Side-chain swaps in a nanobody against a YlbF/YmcA protein

A lysine projects from one helix of the target, where two loops of the starting nanobody meet it. The target is the Bacillota protein annotated as control of competence regulator ComK, YlbF/YmcA. All structures and binding outcomes described here were computed rather than measured.

Target sequence: MDINKKALELANSIKSSDEFKLMKKSKSQLDKNKNLKRQLDNYIDKKNKLYSNNRIEDASSKLVELNKEYQEFFNLPLVSSYMKSTRDFNNLMEKVYKSIEKELLK

Starting nanobody: QVQLQESGGGLVQTGGSLRLSCKASGRTFGIGHMAWSRQAPGKQREFVASINLLFGSTYYSGSVKGRFTVSRDNAKETVYLQMNDLKPEDSAVYYCAASRRYDDYLSIEEFEYWGRGTQVTVSS

The two are predicted to dock like this:
Amino acid sequence: MDINKKALELANSIKSSDEFKLMKKSKSQLDKNKNLKRQLDNYIDKKNKLYSNNRIEDASSKLVELNKEYQEFFNLPLVSSYMKSTRDFNNLMEKVYKSIEKELLK
Amino acid sequence: QVQLQESGGGLVQTGGSLRLSCKASGRTFGIGHMAWSRQAPGKQREFVASINLLFGSTYYSGSVKGRFTVSRDNAKETVYLQMNDLKPEDSAVYYCAASRRYDDYLSIEEFEYWGRGTQVTVSS
């Protein structure tokens, strides 16, 4: 039994999944839109600054305000699709990781 | 467990350059992001830079943008922080962080794994 071959088959199965394909497509489309890419970069910078510039309890309320500021951006179809597809792919990877661990621990 | 080992810290003069490395080891399956943060004495920990390991997307704090570059070598499971035009304000312990999430809007506080840090000191 060639365990390396089975690992490659698993990787290919993950790359063939709808979750991976949709995430890759959504990411590509987002990156080609200069305005959306810039807004995402700005959101990330502001979000990281909240925790660098504020106490933890103050940062949480300011995060709510930041997310409200960006609510219209998050509701754009391409952005919403990207966020959903990355969440779905994150869930797929967690399922794969946990399935292997569960079988090893039996 | 994921173990993160930073290296490349040291003493450098203002205007100088330094390159930090962070090697991930252990159970690295599914690591989708790596990042750098820093903490100076008496200050809160501060985001510096991050990289999405799948897409190669990079993000920088405003204080380092244009001077610092984060990069990756996925085969070596290593990320780098190239620091140019260093200033005394850049003096800090630099920490490497990693996450199993693949989304680009992850903030530094959501990273699950952290290294022990490496000291960077920039003298006048």

Residues are numbered sequentially along each chain, without an antibody numbering scheme. Each mutant was compared with the parent, the best design up to that point.

The first mutant changed nanobody phenylalanine 55 to threonine in CDR2 and tyrosine 102 to proline in CDR3, and predicted binding was weaker. Phe55 had rested on the target's Met23, Lys24 and Lys27, whereas threonine reached only Lys27. Tyr102 had covered target Phe89 and Met93 and made a backbone hydrogen bond to Asn90; proline, which has no backbone NH, merely lay against Asn90. Either loss could have mattered, and the starting design remained the parent.

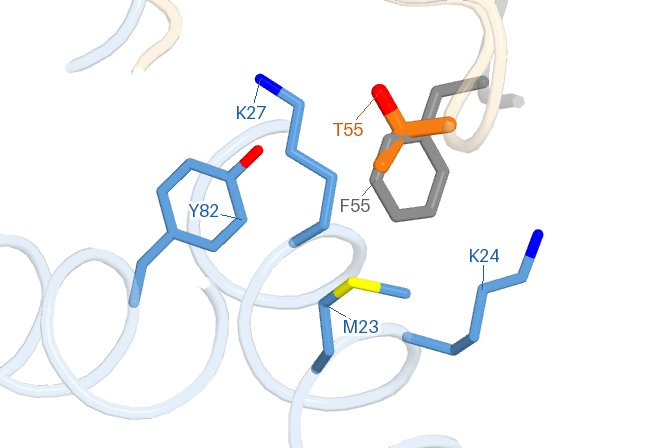
Phenylalanine 55 to threonine near target Met23, Lys24, Lys27 and Tyr82, with the old side chain gray, the new one orange and target residues blue. Only one of the repeated predictions is pictured each time, with dashes for its possible hydrogen bonds; the text goes by what most predictions agree on, which may be fewer bonds.

With phenylalanine 55 to aspartate and serine 107 to tryptophan, predicted binding was about the same. Aspartate traded the ring's packing for a salt bridge to target Lys27. In CDR3, tryptophan extended the serine's contact with target Lys47 to Tyr51 and Leu63. These gains may have offset the lost packing, but neither swap was kept.

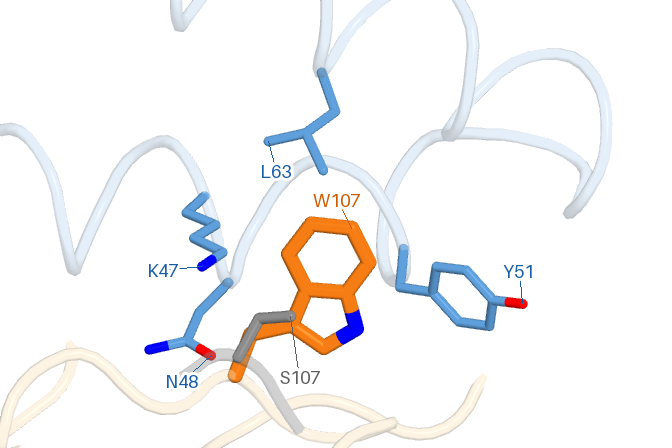
Serine 107 to tryptophan beside target Lys47, Asn48, Tyr51 and Leu63.

Phenylalanine 29 to tyrosine, in CDR1, together with tyrosine 102 to tryptophan also left predicted binding essentially unchanged. Phe29 had lain on the target's Met93, Val96 and Tyr97, and tyrosine retained only Tyr97. Trp102 gave up Met93 but kept Phe89 and the backbone bond to Asn90. Both positions stayed aromatic, which probably made the swaps tolerable.

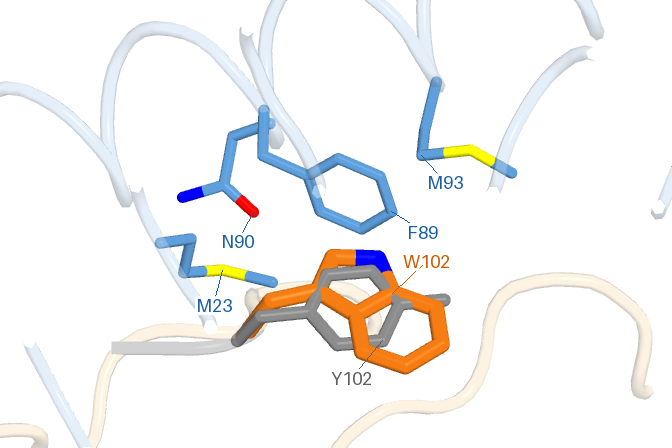
Tyrosine 102 to tryptophan among target Met23, Phe89, Asn90 and Met93.

Combining arginine 27 to tyrosine in CDR1 with tyrosine 102 to aspartate weakened predicted binding. The nanobody's Arg27 had only grazed target Tyr97, and its replacement found no stable contact. Asp102 kept the backbone bond to target Asn90 but placed a carboxylate against Met23 and Phe89. A charge on this nonpolar surface is a plausible cause, although the nanobody's Phe29 also lost Tyr97.

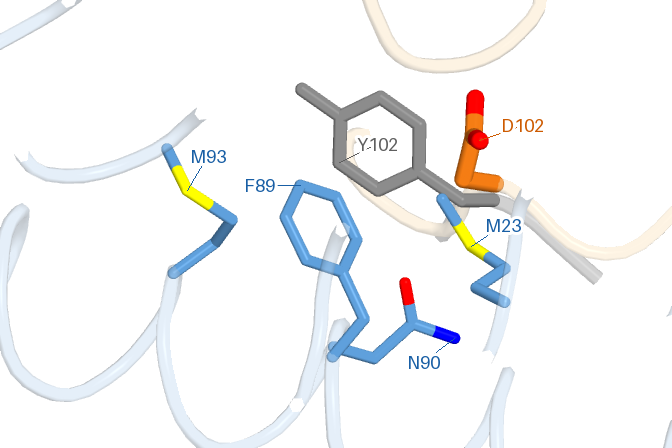
Tyrosine 102 to aspartate near target Met23, Phe89, Asn90 and Met93.

Tyrosine 102 to tryptophan was next paired with isoleucine 108 to valine, and predicted binding held level. Tryptophan again lay on target Phe89 and Asn90 instead of reaching Met93. Val108, in CDR3, preserved the hydrogen bond to target Asn48, as might be expected for a bond made by the backbone.

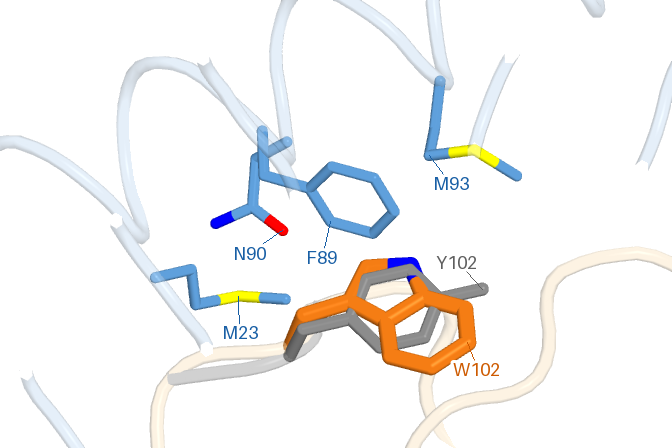
Tyrosine 102 to tryptophan with target Met23, Phe89, Asn90 and Met93.

A mutant carrying arginine 100 to proline and serine 107 to asparagine, both in CDR3, matched the parent in predicted binding. Arg100 had only brushed the target's Asn90 and Tyr97, so proline had little to lose. Asn107 added target Tyr51 to the Lys47 contact, with no evident benefit.

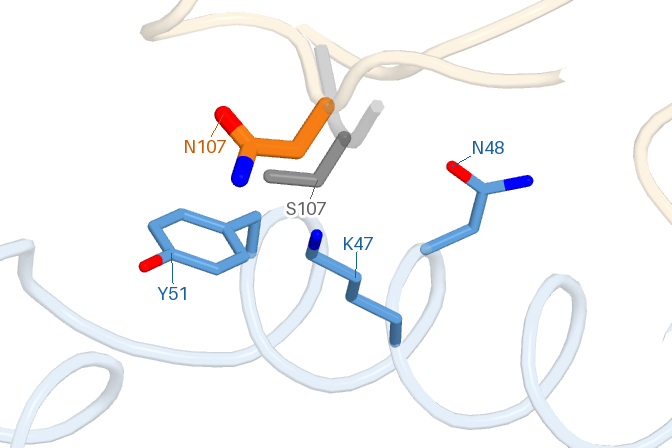
Serine 107 to asparagine beside target Lys47, Asn48 and Tyr51.

Swapping phenylalanine 29 to glycine and glutamate 110 to arginine gave weaker predicted binding. Glycine left no side chain to cover target Met93, Val96 and Tyr97. In CDR3, arginine replaced the salt bridge to target Lys47 with a like charge and made no lasting contact. The costs of the two swaps could not be separated.

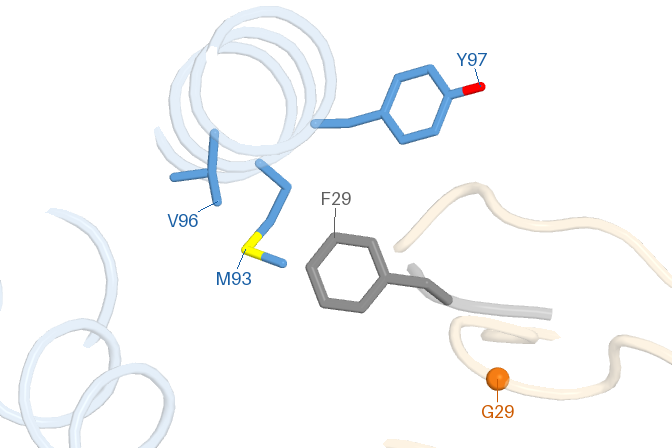
Phenylalanine 29 to glycine opposite target Met93, Val96 and Tyr97.

Leucine 54 to phenylalanine in CDR2, with tyrosine 105 to phenylalanine in CDR3, made little difference to predicted binding. Position 54 shifted from the target's Phe20 to Phe89. Without its hydroxyl, the ring at 105 kept target Tyr43, Met83 and a backbone bond to Lys47, and added Leu40, Phe74 and Tyr82. The broader packing brought no net gain, perhaps because hydrogen bonds to target Ser52 and Asn90 were lost elsewhere.

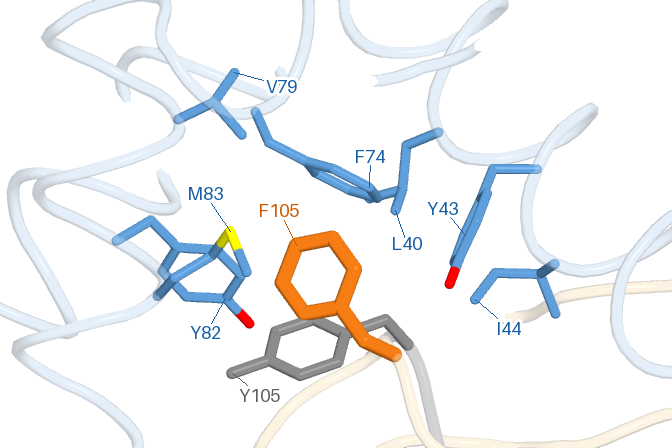
Tyrosine 105 to phenylalanine among target Leu40, Tyr43, Phe74, Tyr82 and Met83.

When leucine 54 to phenylalanine was combined with aspartate 104 to serine, predicted binding was much weaker. Asp104, in CDR3, had formed a salt bridge with target Lys27 and a hydrogen bond with Tyr82. Serine, short and uncharged, simply sat against Tyr82. Phe54 also lost steady contact here, but its tolerance in the preceding mutant pointed to the aspartate as the likelier cause.

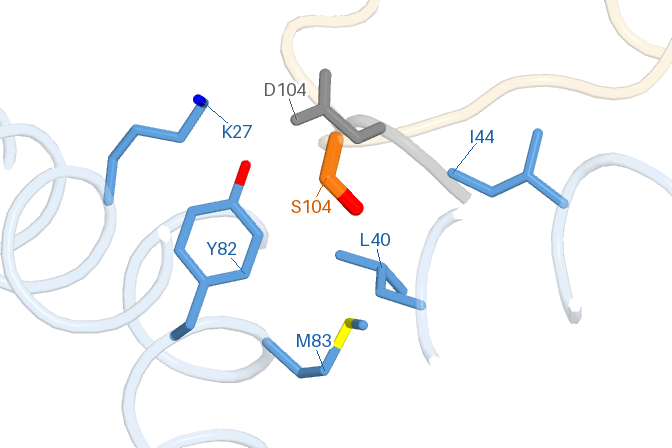
Aspartate 104 to serine near target Lys27, Leu40, Ile44, Tyr82 and Met83.

Glycine 30 to proline in CDR1 and tyrosine 102 to leucine produced no appreciable change in predicted binding. Position 30 stayed peripheral, skimming target Tyr97 instead of Met93. Leucine lost Met93 and the backbone bond to Asn90 but still lay on Phe89, suggesting that a sizeable nonpolar side chain could suffice there. New hydrogen bonds from the nanobody's Ser57 to target Asp31 and Tyr59 to target Lys27 may have compensated.

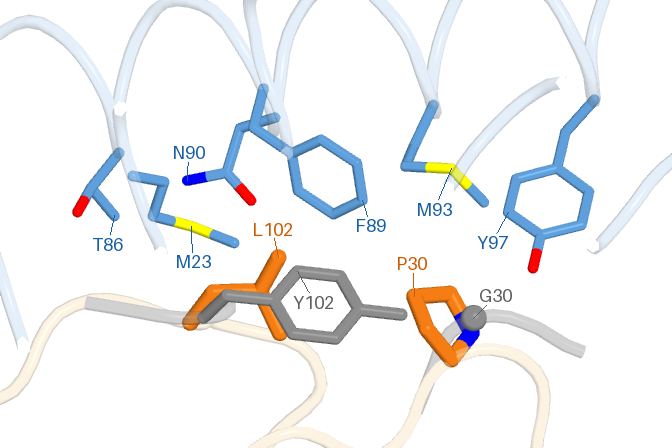
Tyrosine 102 to leucine and glycine 30 to proline along target Phe89, Asn90, Met93 and Tyr97.

Phenylalanine 29 to glutamate plus serine 107 to arginine weakened predicted binding sharply. Glutamate abandoned the nonpolar Met93 and Val96 of the target and scarcely reached Tyr97. Arg107 lay on target Lys47 and Tyr51, bringing like charges together, and the nanobody's Glu110 lost its bridge to Lys47. Both swaps plausibly put charge where it did not suit the surface.

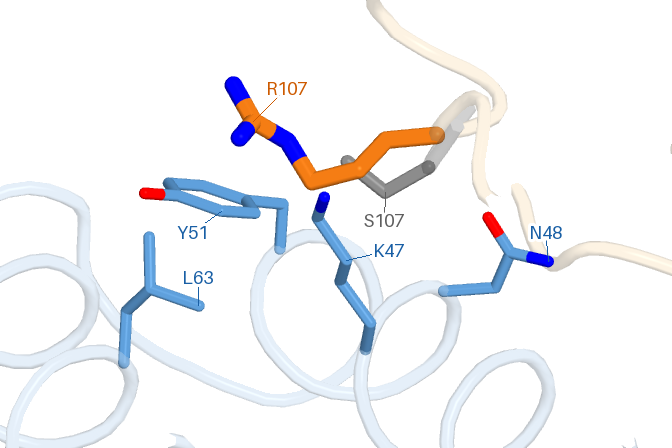
Serine 107 to arginine beside target Lys47, Asn48, Tyr51 and Leu63.

For aspartate 103 to asparagine in CDR3 and serine 107 to tyrosine, predicted binding stayed close to the parent's. Asparagine preserved the packing on target Thr86 and the hydrogen bond to Asn90, neither of which required a charge. Tyr107 lay on target Lys47 and Tyr51. The bridge from the nanobody's Glu110 disappeared again, so its loss alone seemed unlikely to explain the preceding drop.

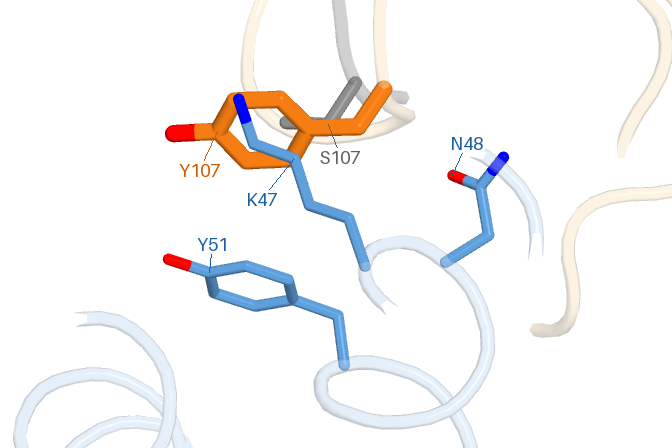
Serine 107 to tyrosine next to target Lys47, Asn48 and Tyr51.

Phenylalanine 55 to leucine with isoleucine 108 to valine was likewise neutral for predicted binding. Leucine covered target Met23, Lys24 and Lys27, as the ring had, and also reached Tyr82. The hydrocarbon stems of lysines can accept either kind of nonpolar side chain. Val108 again kept the backbone bond to target Asn48.

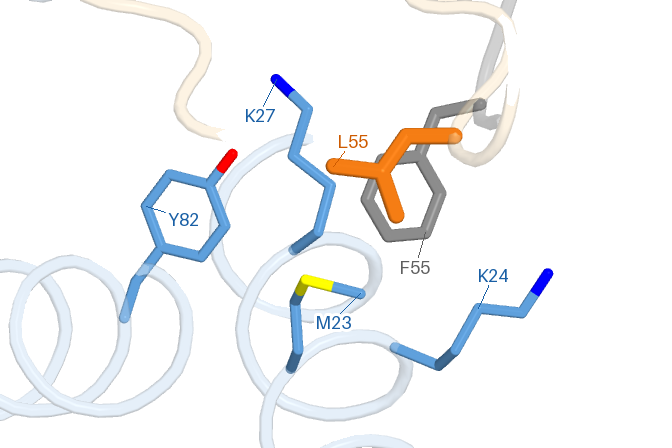
Phenylalanine 55 to leucine against target Met23, Lys24, Lys27 and Tyr82.

Changing arginine 101 to glutamine and isoleucine 108 to threonine, both in CDR3, left predicted binding about where it was. Glutamine turned a marginal contact with target Asn90 into packing and a hydrogen bond. Thr108 lost the backbone bond to target Asn48, while the nanobody's Ser107 gained a bond to that residue. The changes may have balanced, and the starting design was still the parent.

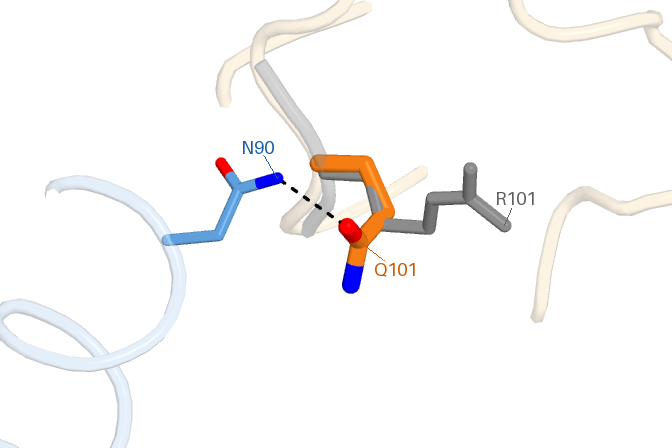
Arginine 101 to glutamine beside target Asn90.

With arginine 101 to tryptophan and serine 107 to glycine, predicted binding was stronger. Tryptophan settled against target Asn90, which arginine had hardly reached, while glycine retained only faint contact with Lys47 and Asn48. The nanobody's Arg100 also gained a salt bridge to target Glu94. The broad indole ring may have covered the helix better, but neither swap was tested alone. This mutant became the parent.

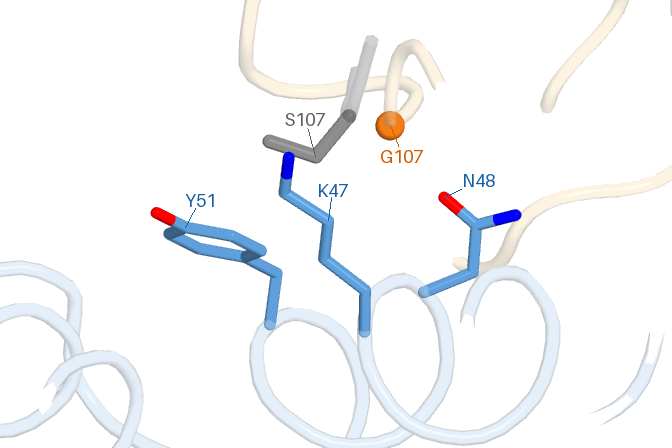
Serine 107 to glycine near target Lys47, Asn48 and Tyr51.

On that parent, aspartate 104 to glycine and glycine 107 to serine made predicted binding far weaker. Gly104 lost both the salt bridge to target Lys27 and the hydrogen bond to Tyr82, and the nanobody's Asp103 lost its bond to Asn90. Ser107 lay on target Lys47 and Tyr51. Because this serine only restored the starting residue, and the other replacement of Asp104 had also accompanied a large drop, the missing carboxylate was the probable cause.

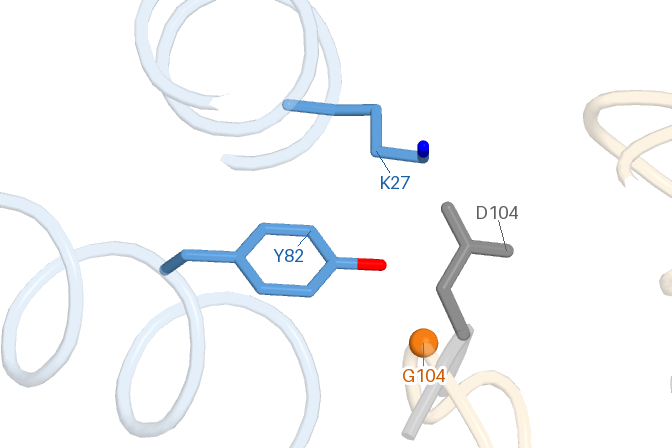
Aspartate 104 to glycine opposite target Lys27 and Tyr82.

Phenylalanine 55 to isoleucine with tyrosine 105 to proline also gave much weaker predicted binding. In the parent, Phe55 lay on target Met23, Lys24 and Lys27, and Tyr105 on Ile44, Tyr82 and Met83. The mutant could not be placed reliably on the target, so no contacts explained the result. Proline may have distorted CDR3 next to Asp104, although the isoleucine could not be ruled out.

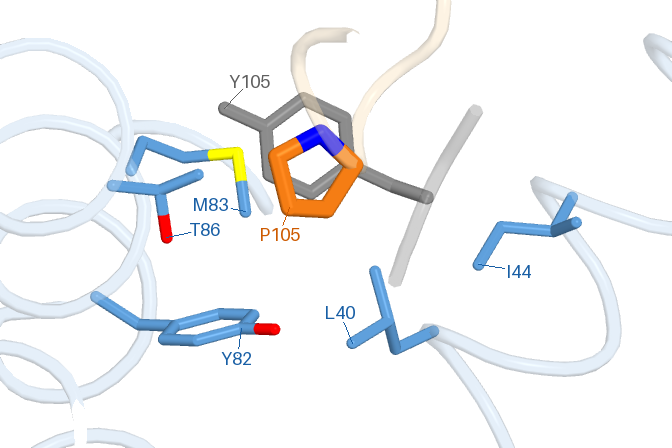
Tyrosine 105 to proline with target Leu40, Ile44, Tyr82, Met83 and Thr86.

Phenylalanine 55 to tryptophan and aspartate 103 to glycine strengthened predicted binding. Tryptophan covered the same target residues as phenylalanine. Glycine gave up the packing on target Thr86 and the bond to Asn90, but the nanobody's Trp101 spread onto Thr86 and Arg87, and Tyr102 onto Asn90. Removing the side chain may have let these rings settle closer, outweighing the loss of the bridge from nanobody Arg100 to target Glu94. Both swaps passed into the new parent.

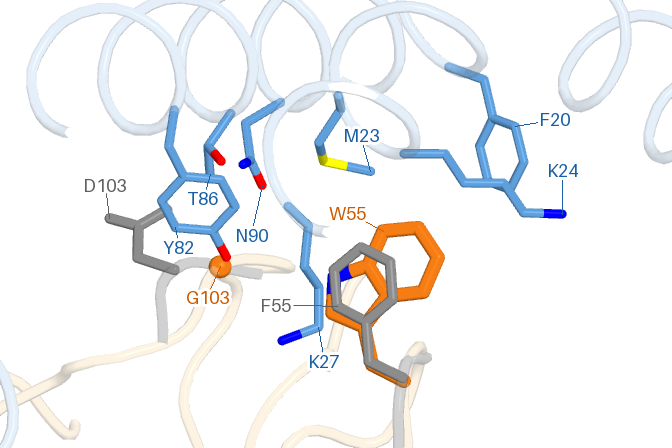
Phenylalanine 55 to tryptophan and aspartate 103 to glycine near target Met23, Lys24, Lys27, Tyr82, Thr86 and Asn90.

A mutant with tryptophan 55 to phenylalanine and tyrosine 105 to isoleucine showed stronger predicted binding and replaced the parent. The restored Phe55 still lay on target Met23, Lys24 and Lys27. Tyr105 had rested on target Leu40, Ile44 and Tyr82, yet isoleucine made no steady contact. Instead, the nanobody's Leu106 reached target Tyr43, and its Ser57 and Tyr59 gained hydrogen bonds to Asp31 and Lys27, respectively. The benefit may therefore have come indirectly, through a reseating of the loops.

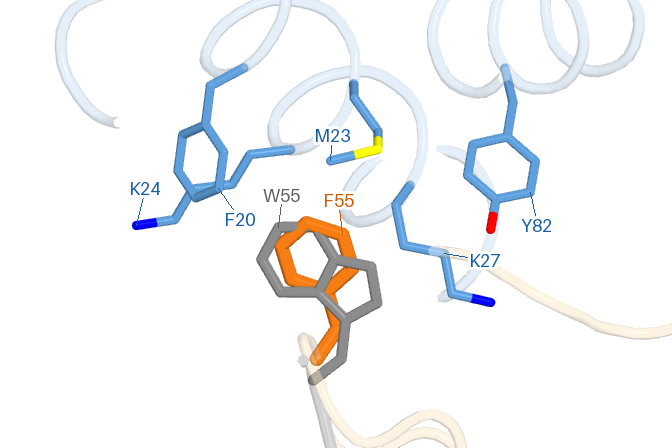
Tryptophan 55 to phenylalanine beside target Phe20, Met23, Lys24, Lys27 and Tyr82.

This mutant was the best design overall, with a confidently modelled interface and much stronger predicted binding than the start. Its net changes all lay in CDR3: arginine 101 to tryptophan, aspartate 103 to glycine, tyrosine 105 to isoleucine and serine 107 to glycine.

Final nanobody: QVQLQESGGGLVQTGGSLRLSCKASGRTFGIGHMAWSRQAPGKQREFVASINLLFGSTYYSGSVKGRFTVSRDNAKETVYLQMNDLKPEDSAVYYCAASRWYGDILGIEEFEYWGRGTQVTVSS

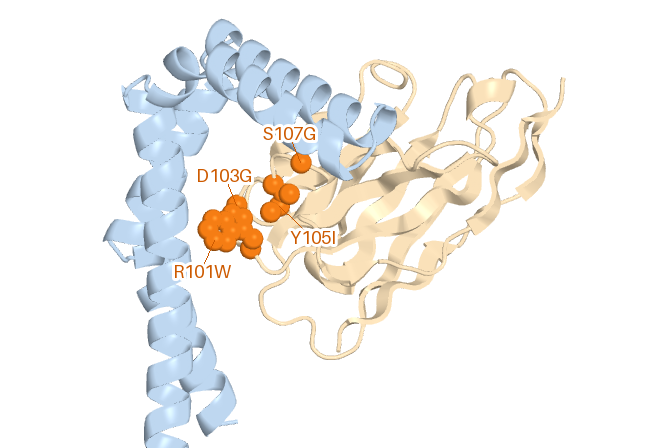
The final complex, with the target pale blue, the nanobody pale orange and side chains that differ from the start as orange spheres.

Taken together, the predictions favored a nanobody that engaged the target's Lys27 from several sides. Aspartate at 104, paired with Lys27 and Tyr82, was the clearest preference. Ser57 and Tyr59 supplied further hydrogen bonds to the lysine, while phenylalanine at 55 covered it along with Met23 and Lys24. Leucine and tryptophan also fitted at 55, and aspartate was tolerated in one pairing.

Along the target helix from Thr86 to Met93, the predictions favored tryptophan at nanobody position 101, an aromatic residue or leucine at 102, and glycine at 103. On the other side, the best design placed Leu106 on target Tyr43, Ile44 and Phe74, the backbone of Ile108 on Asn48, and Glu109 and Glu110 against Lys47. It carried isoleucine at 105 and glycine at 107, where larger side chains had added contacts without a net gain.

The swaps to avoid, each judged only as part of a pair, were replacement of Asp104, proline at 102 or 105, aspartate at 102, and arginine at 107 or 110 near target Lys47. Glycine or glutamate at 29 also accompanied weaker predicted binding, which argued for keeping a ring there, although Phe29 was not among the main contacts of the final model.